# Designing a minibinder for a helix-hairpin-helix protein

The target is a helix-hairpin-helix domain-containing protein from a Nitrospirota bacterium.

Target sequence: MLPDRQSAAVPNRSSTRRLDLNRATKQDLDALPGVGPKLAERIMKYRQSMGVFQSLDDLRGVKGIGKKTFERIRPLVTVTPGDKSVDRENNAT

Starting binder sequence: SYRPVLVPARYRGRDIFAVLEVPEEVEEETAEIRVLRAIDENGNRVRIEYEARYRLYSRATIERIKAYADSGDDDLPLVVDLDAQ

Modelled complex:
């Protein structure tokens, strides 16, 4: 007699939320459609180089993210306001 | 309009990565590319001297950079020489 109301607050269910490119792990990125280990590594390298993703369009600067791949992952990802590379609320007031 | 592109690069005999600000359209024979960032293989910042940070590149080279960025093909190699070329 269990409705679907368990664990409403605990797990990180990226299937129901967009993945934040500025907080994503390589493993998170690897799970995106069209993104394998090599592409995930390149995305991480870009973020490391620039400090943050400033917009979704920054993905176009990552080798292997062409128009098709960008279109496939765009609805699955997001960019937090990235005026600096910080973990969310823990660093900002 | 310009777009950043992360490329493998060579600078002062070192293999590095650079984020280049590349023009979306190039109608002239050359266009300026600016180096926004450079990092070594460990992710540490690499200082690029002014002469290498602001340079004119041929349209052909710029188109190769854009094709590299748009391609997922591992057989499409690119290394941008930031020195005097």
């Amino acid at each position: 007699m269990l409705p679907d109301r368990q664990s409403a607050a605990v797990p990180n269910r990226s299937s129901t939320r967009r993945l934040d490119l500025n907080r994503a792990t390589k493993q998170d990125l690897d799970a995106l459609p069209g993104v394998g280990p090599k592409l995930a590594e390149r995305i991480m390298k870009y973020r490391q180089s620039m400090g943050v993703f400033q917009s979704l369009d920054d993905l176009r600067g990552v080798k292997g993210i062409g128009k098709k791949t960008f279109e496939r992952i765009r609805p699955l990802v997001t960019v937090t306001p990235g005026d600096k590379s910080v973990d969310r609320e823990n660093n900002a007031t | 309009s310009y777009r950043p592109v992360l490329v493998p690069a060579r600078y002062r005999g070192r293999d590095i990565f650079a984020v280049l600000e590349v023009p979306e359209e190039v109608e002239e024979e050359t266009a300026e590319i600016r180096v926004l960032r450079a990092i070594d293989e460990n992710g540490n910042r690499v200082r690029i001297e002014y002469e290498a940070r602001y340079r004119l590149y041929s349209r052909a080279t710029i188109e190769r950079i854009k094709a590299y960025a748009d391609s997922g093909d591992d057989d499409l190699p690119l290394v941008v020489d930031l020195d005097a070329q």

Every structure and outcome here is computed, and none comes from a measurement.

## The binder's loop and strands

Is the binder change G72P something I'd regret ordering? Not really; predicted binding is about the same. The starting design has no reliably modelled position on the target, and proline in this loop only grazes target Lys63. The start remains the running best.

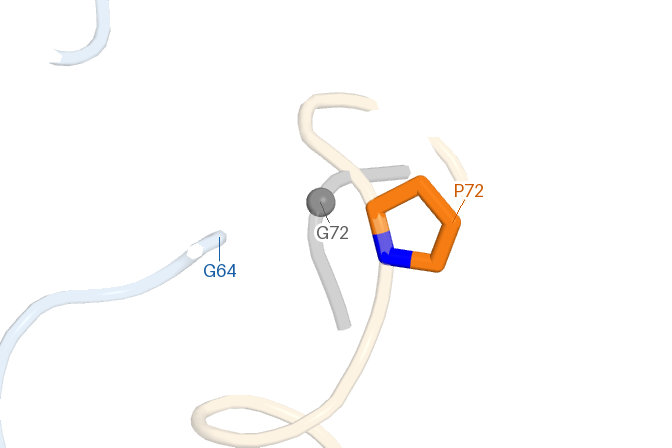
G72P near target Gly64, with old side chains in gray, new ones in orange and target residues in blue. In every panel, a dashed line is a polar contact in that particular model; some don't hold up in repeat predictions, and the text doesn't count them.

Is L36V a neutral change as far as binding goes? Yes, it is predicted to be. Valine on the binder's third strand rests against target Met50, a reasonable hydrophobic pairing, but this brings no clear gain and leucine stays.

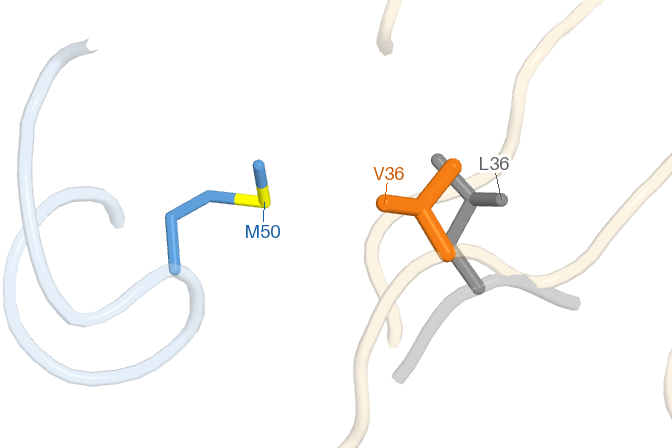
L36V beside target Met50.

Tighter or looser binding after P4R? Far tighter, by prediction. The binder now has a defined placement, with Arg4 on its first strand making a hydrogen bond to target Gln54, a salt bridge to target Asp58 and a backbone-to-backbone hydrogen bond with target Gly61. Proline lacks a backbone NH and fits poorly in strands, so removing it may matter as much as adding arginine. This becomes the running best.

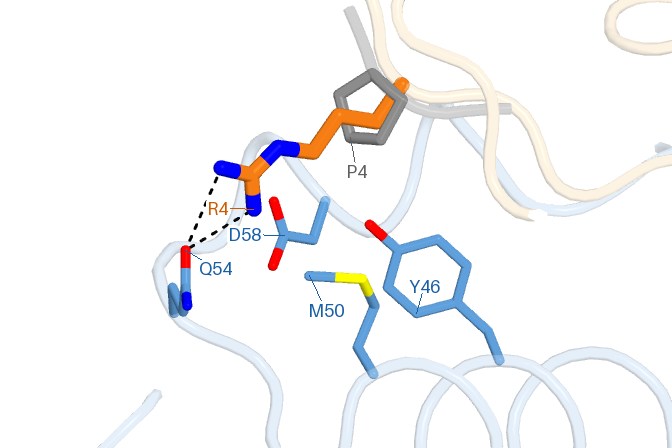
P4R with target Tyr46, Met50, Gln54 and Asp58.

Is this binder improved by R37Y together with S71L? It appears not; predicted binding is far worse. In the running best, third-strand Arg37 lies against target Ser49 and Met50 and hydrogen-bonds to the latter's backbone, while the backbone of loop residue Ser71 bonds to target Lys63 and Gly64. With both replaced, the binder has no dependable placement. Either change could be responsible, and neither is kept.

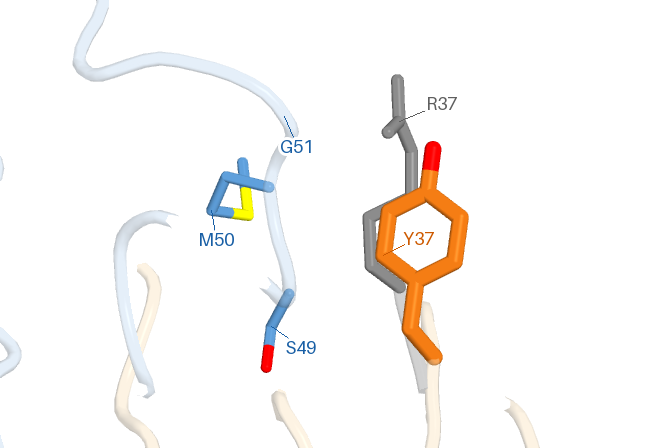
R37Y with target Ser49, Met50 and Gly51.

## Along the target's helices

Where does the L6F variant land relative to the running best? Below it in predicted binding. Like leucine, phenylalanine on the first strand sits against target Lys45 and Tyr46 and bonds through its backbone to target Gly61. However, binder Arg3, Arg4 and Leu36 lose contacts with target Arg60, Gly61 and Met50, respectively. The larger ring may nudge the sheet out of place.

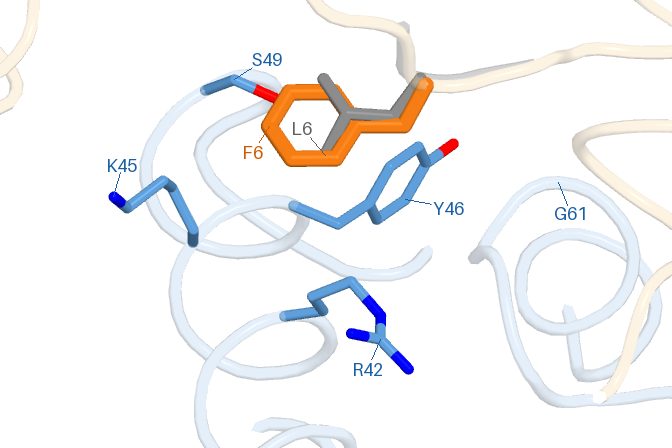
L6F near target Lys45, Tyr46 and Gly61, with the old binder laid onto the new pose.

What verdict would you give A69K? Unfavorable; modelled binding goes down. Lysine in the binder's helix keeps alanine's backbone bond to target Gly64, leans on target Arg60 and Gly61, and bonds to the backbones of target Arg60 and Ile65. The following binder loop gains contacts too. Yet binder Glu24 loses its salt bridge to target Arg60, and binder Arg4 and Arg37 lose hydrogen bonds. A long, positive side chain may be disruptive beside that target arginine.

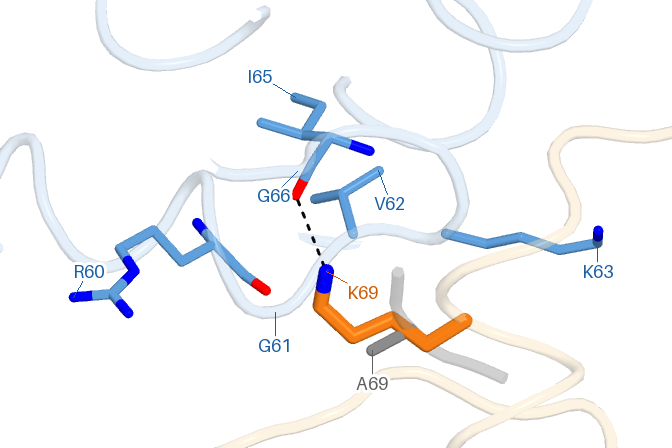
A69K with target Arg60, Gly61, Lys63 and Ile65.

Would I regret ordering V19L? Probably; predicted binding gets far worse. Either side chain on the second strand meets target Tyr46 and Met50, but with leucine, binder Leu36 comes away from target Met50 and binder Ile39 from target Gln48. The extra length plausibly props the third strand off the surface.

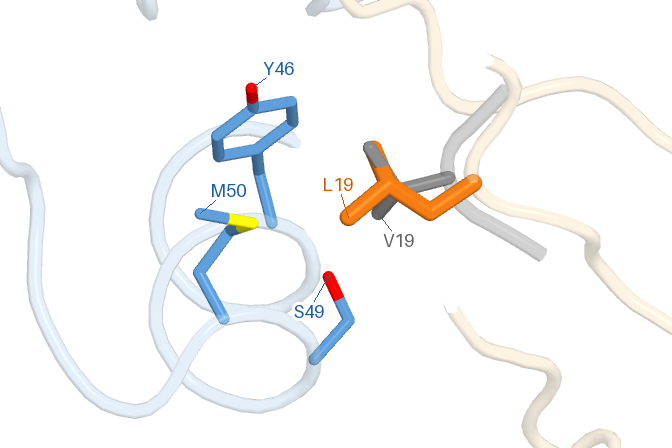
V19L with target Tyr46, Ser49 and Met50.

Is A69V neutral for binding? No, it is predicted to be beneficial. Valine retains the helix's backbone bond to target Gly64 and settles against target Gly61, while the backbone of binder Tyr68 gains a bond to target Lys63. Binder Arg4 loses its bond to target Gly61, and binder Val19 its contact with target Tyr46. Glycine leaves the target's backbone exposed, and a compact, uncharged group probably covers it more comfortably than lysine does. A69V joins P4R in the running best.

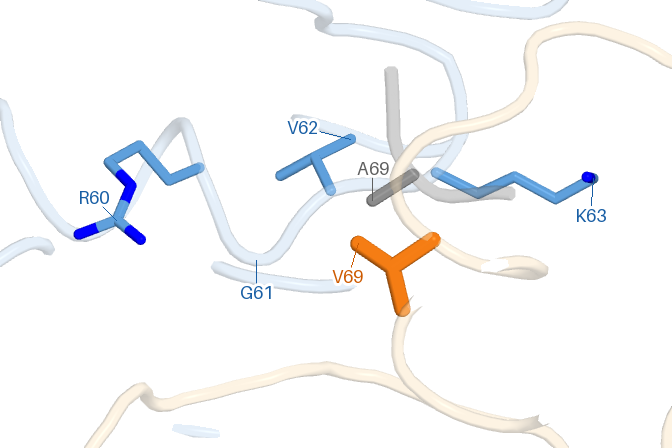
A69V with target Arg60, Gly61, Val62 and Lys63.

Tighter or looser after L6K? Looser, by prediction. Lysine keeps the contacts with target Tyr46 and Gly61 and adds a hydrogen bond to target Ser49, but gives up leucine's packing against target Lys45. Binder Phe17 also leaves that lysine, and binder Arg37 trades packing for a hydrogen bond at target Ser49. Along with L6F, this suggests a site suited to a medium-sized nonpolar group.

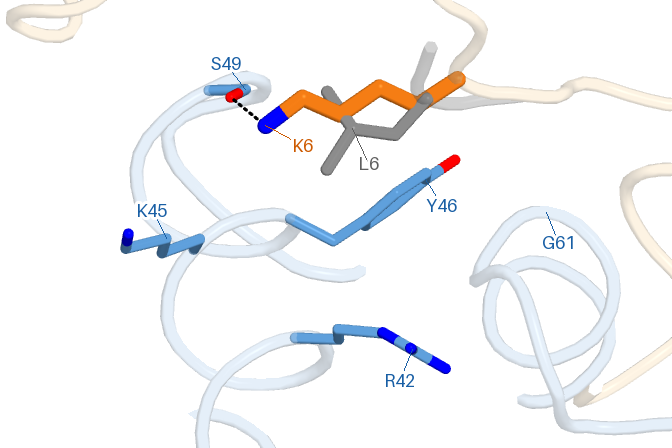
L6K with target Lys45, Tyr46, Ser49 and Gly61.

## The binder's loops

Is the binder improved by R45Q? It appears not; the prediction hardly moves. Binder Arg45 has no consistent target contact at this step, whereas glutamine hydrogen-bonds to the backbone of target Ser49. That bond may merely replace one to water, and arginine stays.

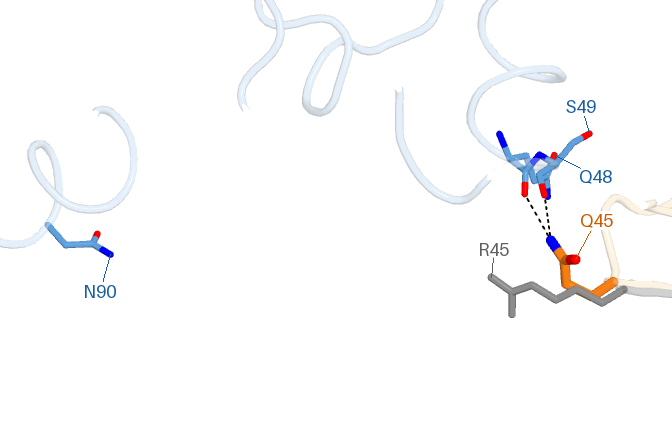
R45Q with target Gln48, Ser49 and Asn90.

Where does the variant with G72D and D75G land relative to the running best? Above it in predicted binding. Binder Gly72 only skims target Gly64, but aspartate rests against it and forms salt bridges with target Lys38 and Arg42. Binder position 75 has no lasting contact before or after. Charge pairing is a plausible explanation, though this step cannot separate it from an effect of glycine on the loop's shape. Both changes are carried forward.

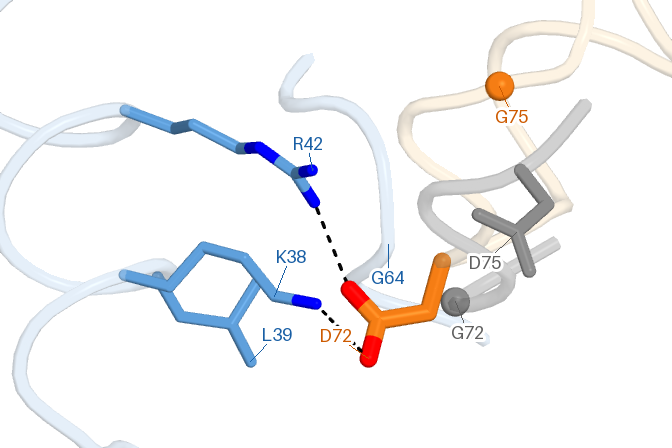
G72D and D75G with target Lys38, Leu39, Arg42 and Gly64.

## The binder's first strand and helix

What verdict does R3V earn? Unfavorable; predicted binding drops. Binder Arg3 lies along target Arg60 and hydrogen-bonds to its backbone, while valine keeps only the packing. Arginine's reach and bond seem to outweigh the cost of putting like charges together.

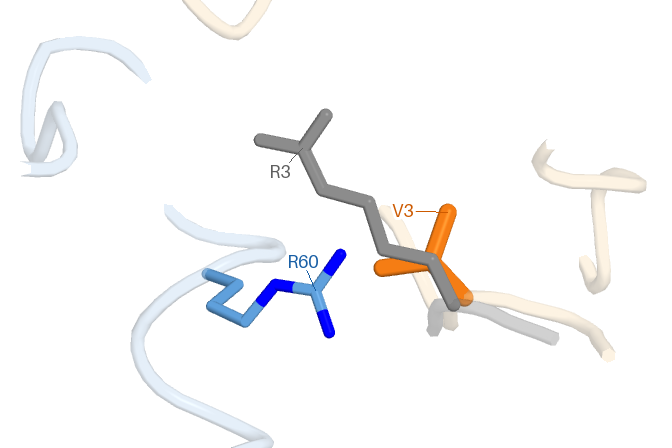
R3V beside target Arg60.

Is R4K an order I'd regret? Not really; computed binding is essentially unchanged. Binder Arg4 by now holds only its hydrogen bond to target Gln54. Lysine keeps that and restores the salt bridge to target Asp58 and the backbone bond to target Gly61. The contacts don't explain why this brings no gain. Arginine stays.

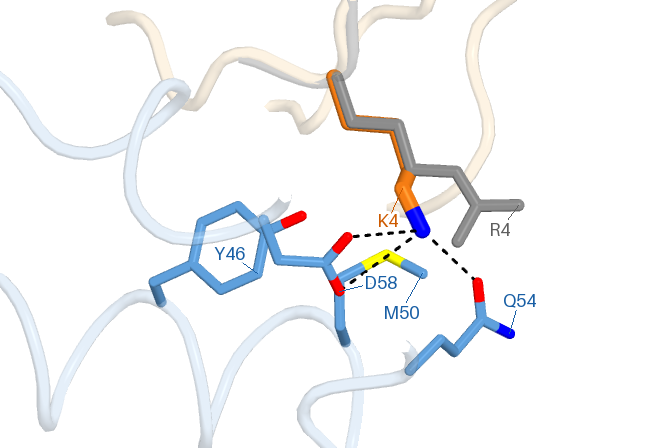
R4K with target Tyr46, Met50, Gln54 and Asp58.

Is R4P a neutral change? No, it is predicted to be severely detrimental. The bond to target Gln54 disappears, and proline only brushes target Tyr46 and Gly61. Since arginine and lysine both serve, this position probably needs a long hydrogen-bond donor, an ordinary strand backbone, or both.

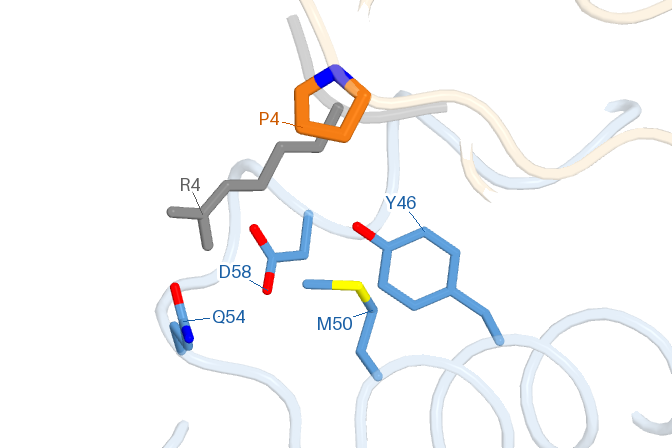
R4P with target Tyr46, Met50, Gln54 and Asp58.

Tighter or looser binding after R3V plus D70E? Looser, as modelled. Valine loses arginine's hydrogen bond and scarcely reaches target Arg60. In the binder's helix, Asp70 has no persistent contact, and glutamate makes only glancing ones with target Gly64, Gly66 and Lys67. Binder Asp74 gains packing against target Lys38. R3V is already unfavorable alone, and D70E does not rescue it.

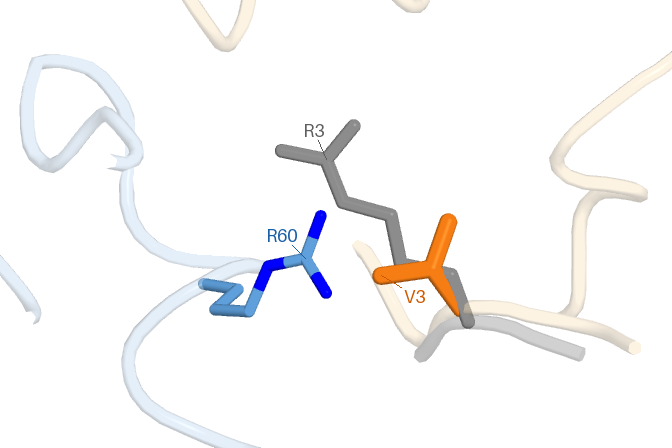
R3V, from the paired change, beside target Arg60.

Does K66F improve this binder? It appears not; predicted binding is flat. Neither lysine nor phenylalanine at this helix position stays in contact with the target, which likely explains why such different chemistry matters so little. The running best stands.

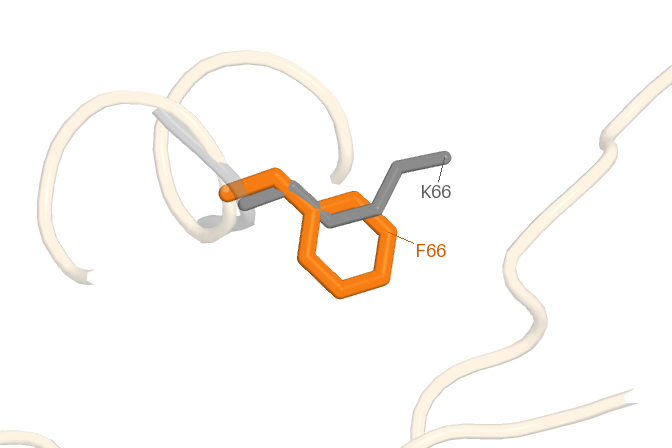
K66F, with no target residue close enough to draw.

Where does V5H land against the running best? Far below it in predicted binding. Binder Val5 fits against target Gly61, which histidine hardly touches, and the salt bridge from binder Glu24 to target Arg60 is lost. The larger, more polar ring probably cannot sit as close to the target's backbone.

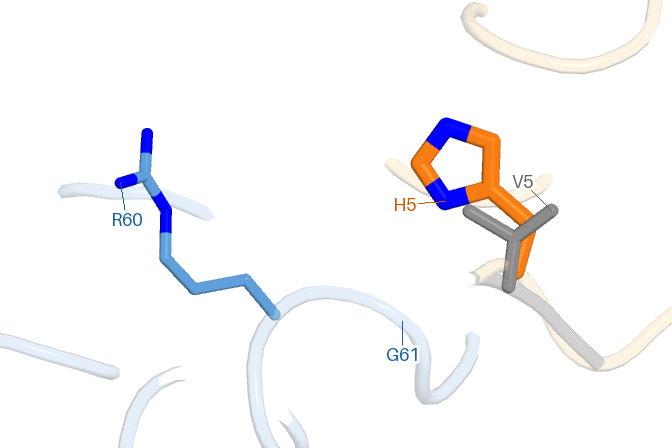
V5H with target Arg60 and Gly61.

## The whole interface

The best design overall carries P4R, A69V, G72D and D75G. It is predicted to bind far better than the start, and its interface is modelled with confidence.

Final binder sequence: SYRRVLVPARYRGRDIFAVLEVPEEVEEETAEIRVLRAIDENGNRVRIEYEARYRLYSRATIERIKAYVDSDDDGLPLVVDLDAQ

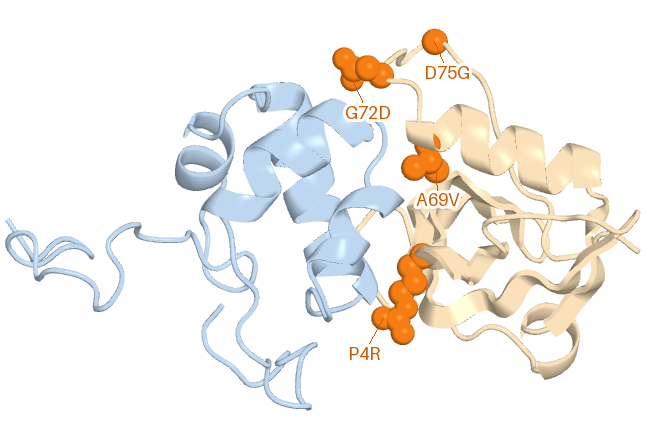
The final complex, with the target in pale blue, the binder in pale orange and side chains that differ from the start as orange spheres.

The predictions favor a first strand that lies close along target Arg60 and Gly61. On the binder, that means arginine at position 3 to bond with the target's backbone, arginine or lysine at 4 to reach target Gln54, and compact valine at 5. Valine at helix position 69 also covers target Gly61, and binder Glu24 pairs with target Arg60.

Against target Lys45, Tyr46, Ser49 and Met50, they favor closely sized nonpolar side chains: leucine at binder position 6 and valine at 19, supported by binder Phe17, Leu36, Arg37 and Ile39. The end of the binder's helix and the following loop supply backbone bonds to target Lys63 and Gly64. Binder Asp72 and Asp74 offer negative charge to target Lys38 and Arg42, although Asp72's benefit is seen only alongside binder Gly75.

On the binder, the predictions argue against valine at 3, proline at 4, histidine at 5, extra bulk at 6 or 19, lysine at 6 or 69, and R37Y combined with S71L. They favor judging a new contact together with whatever it displaces elsewhere in the interface.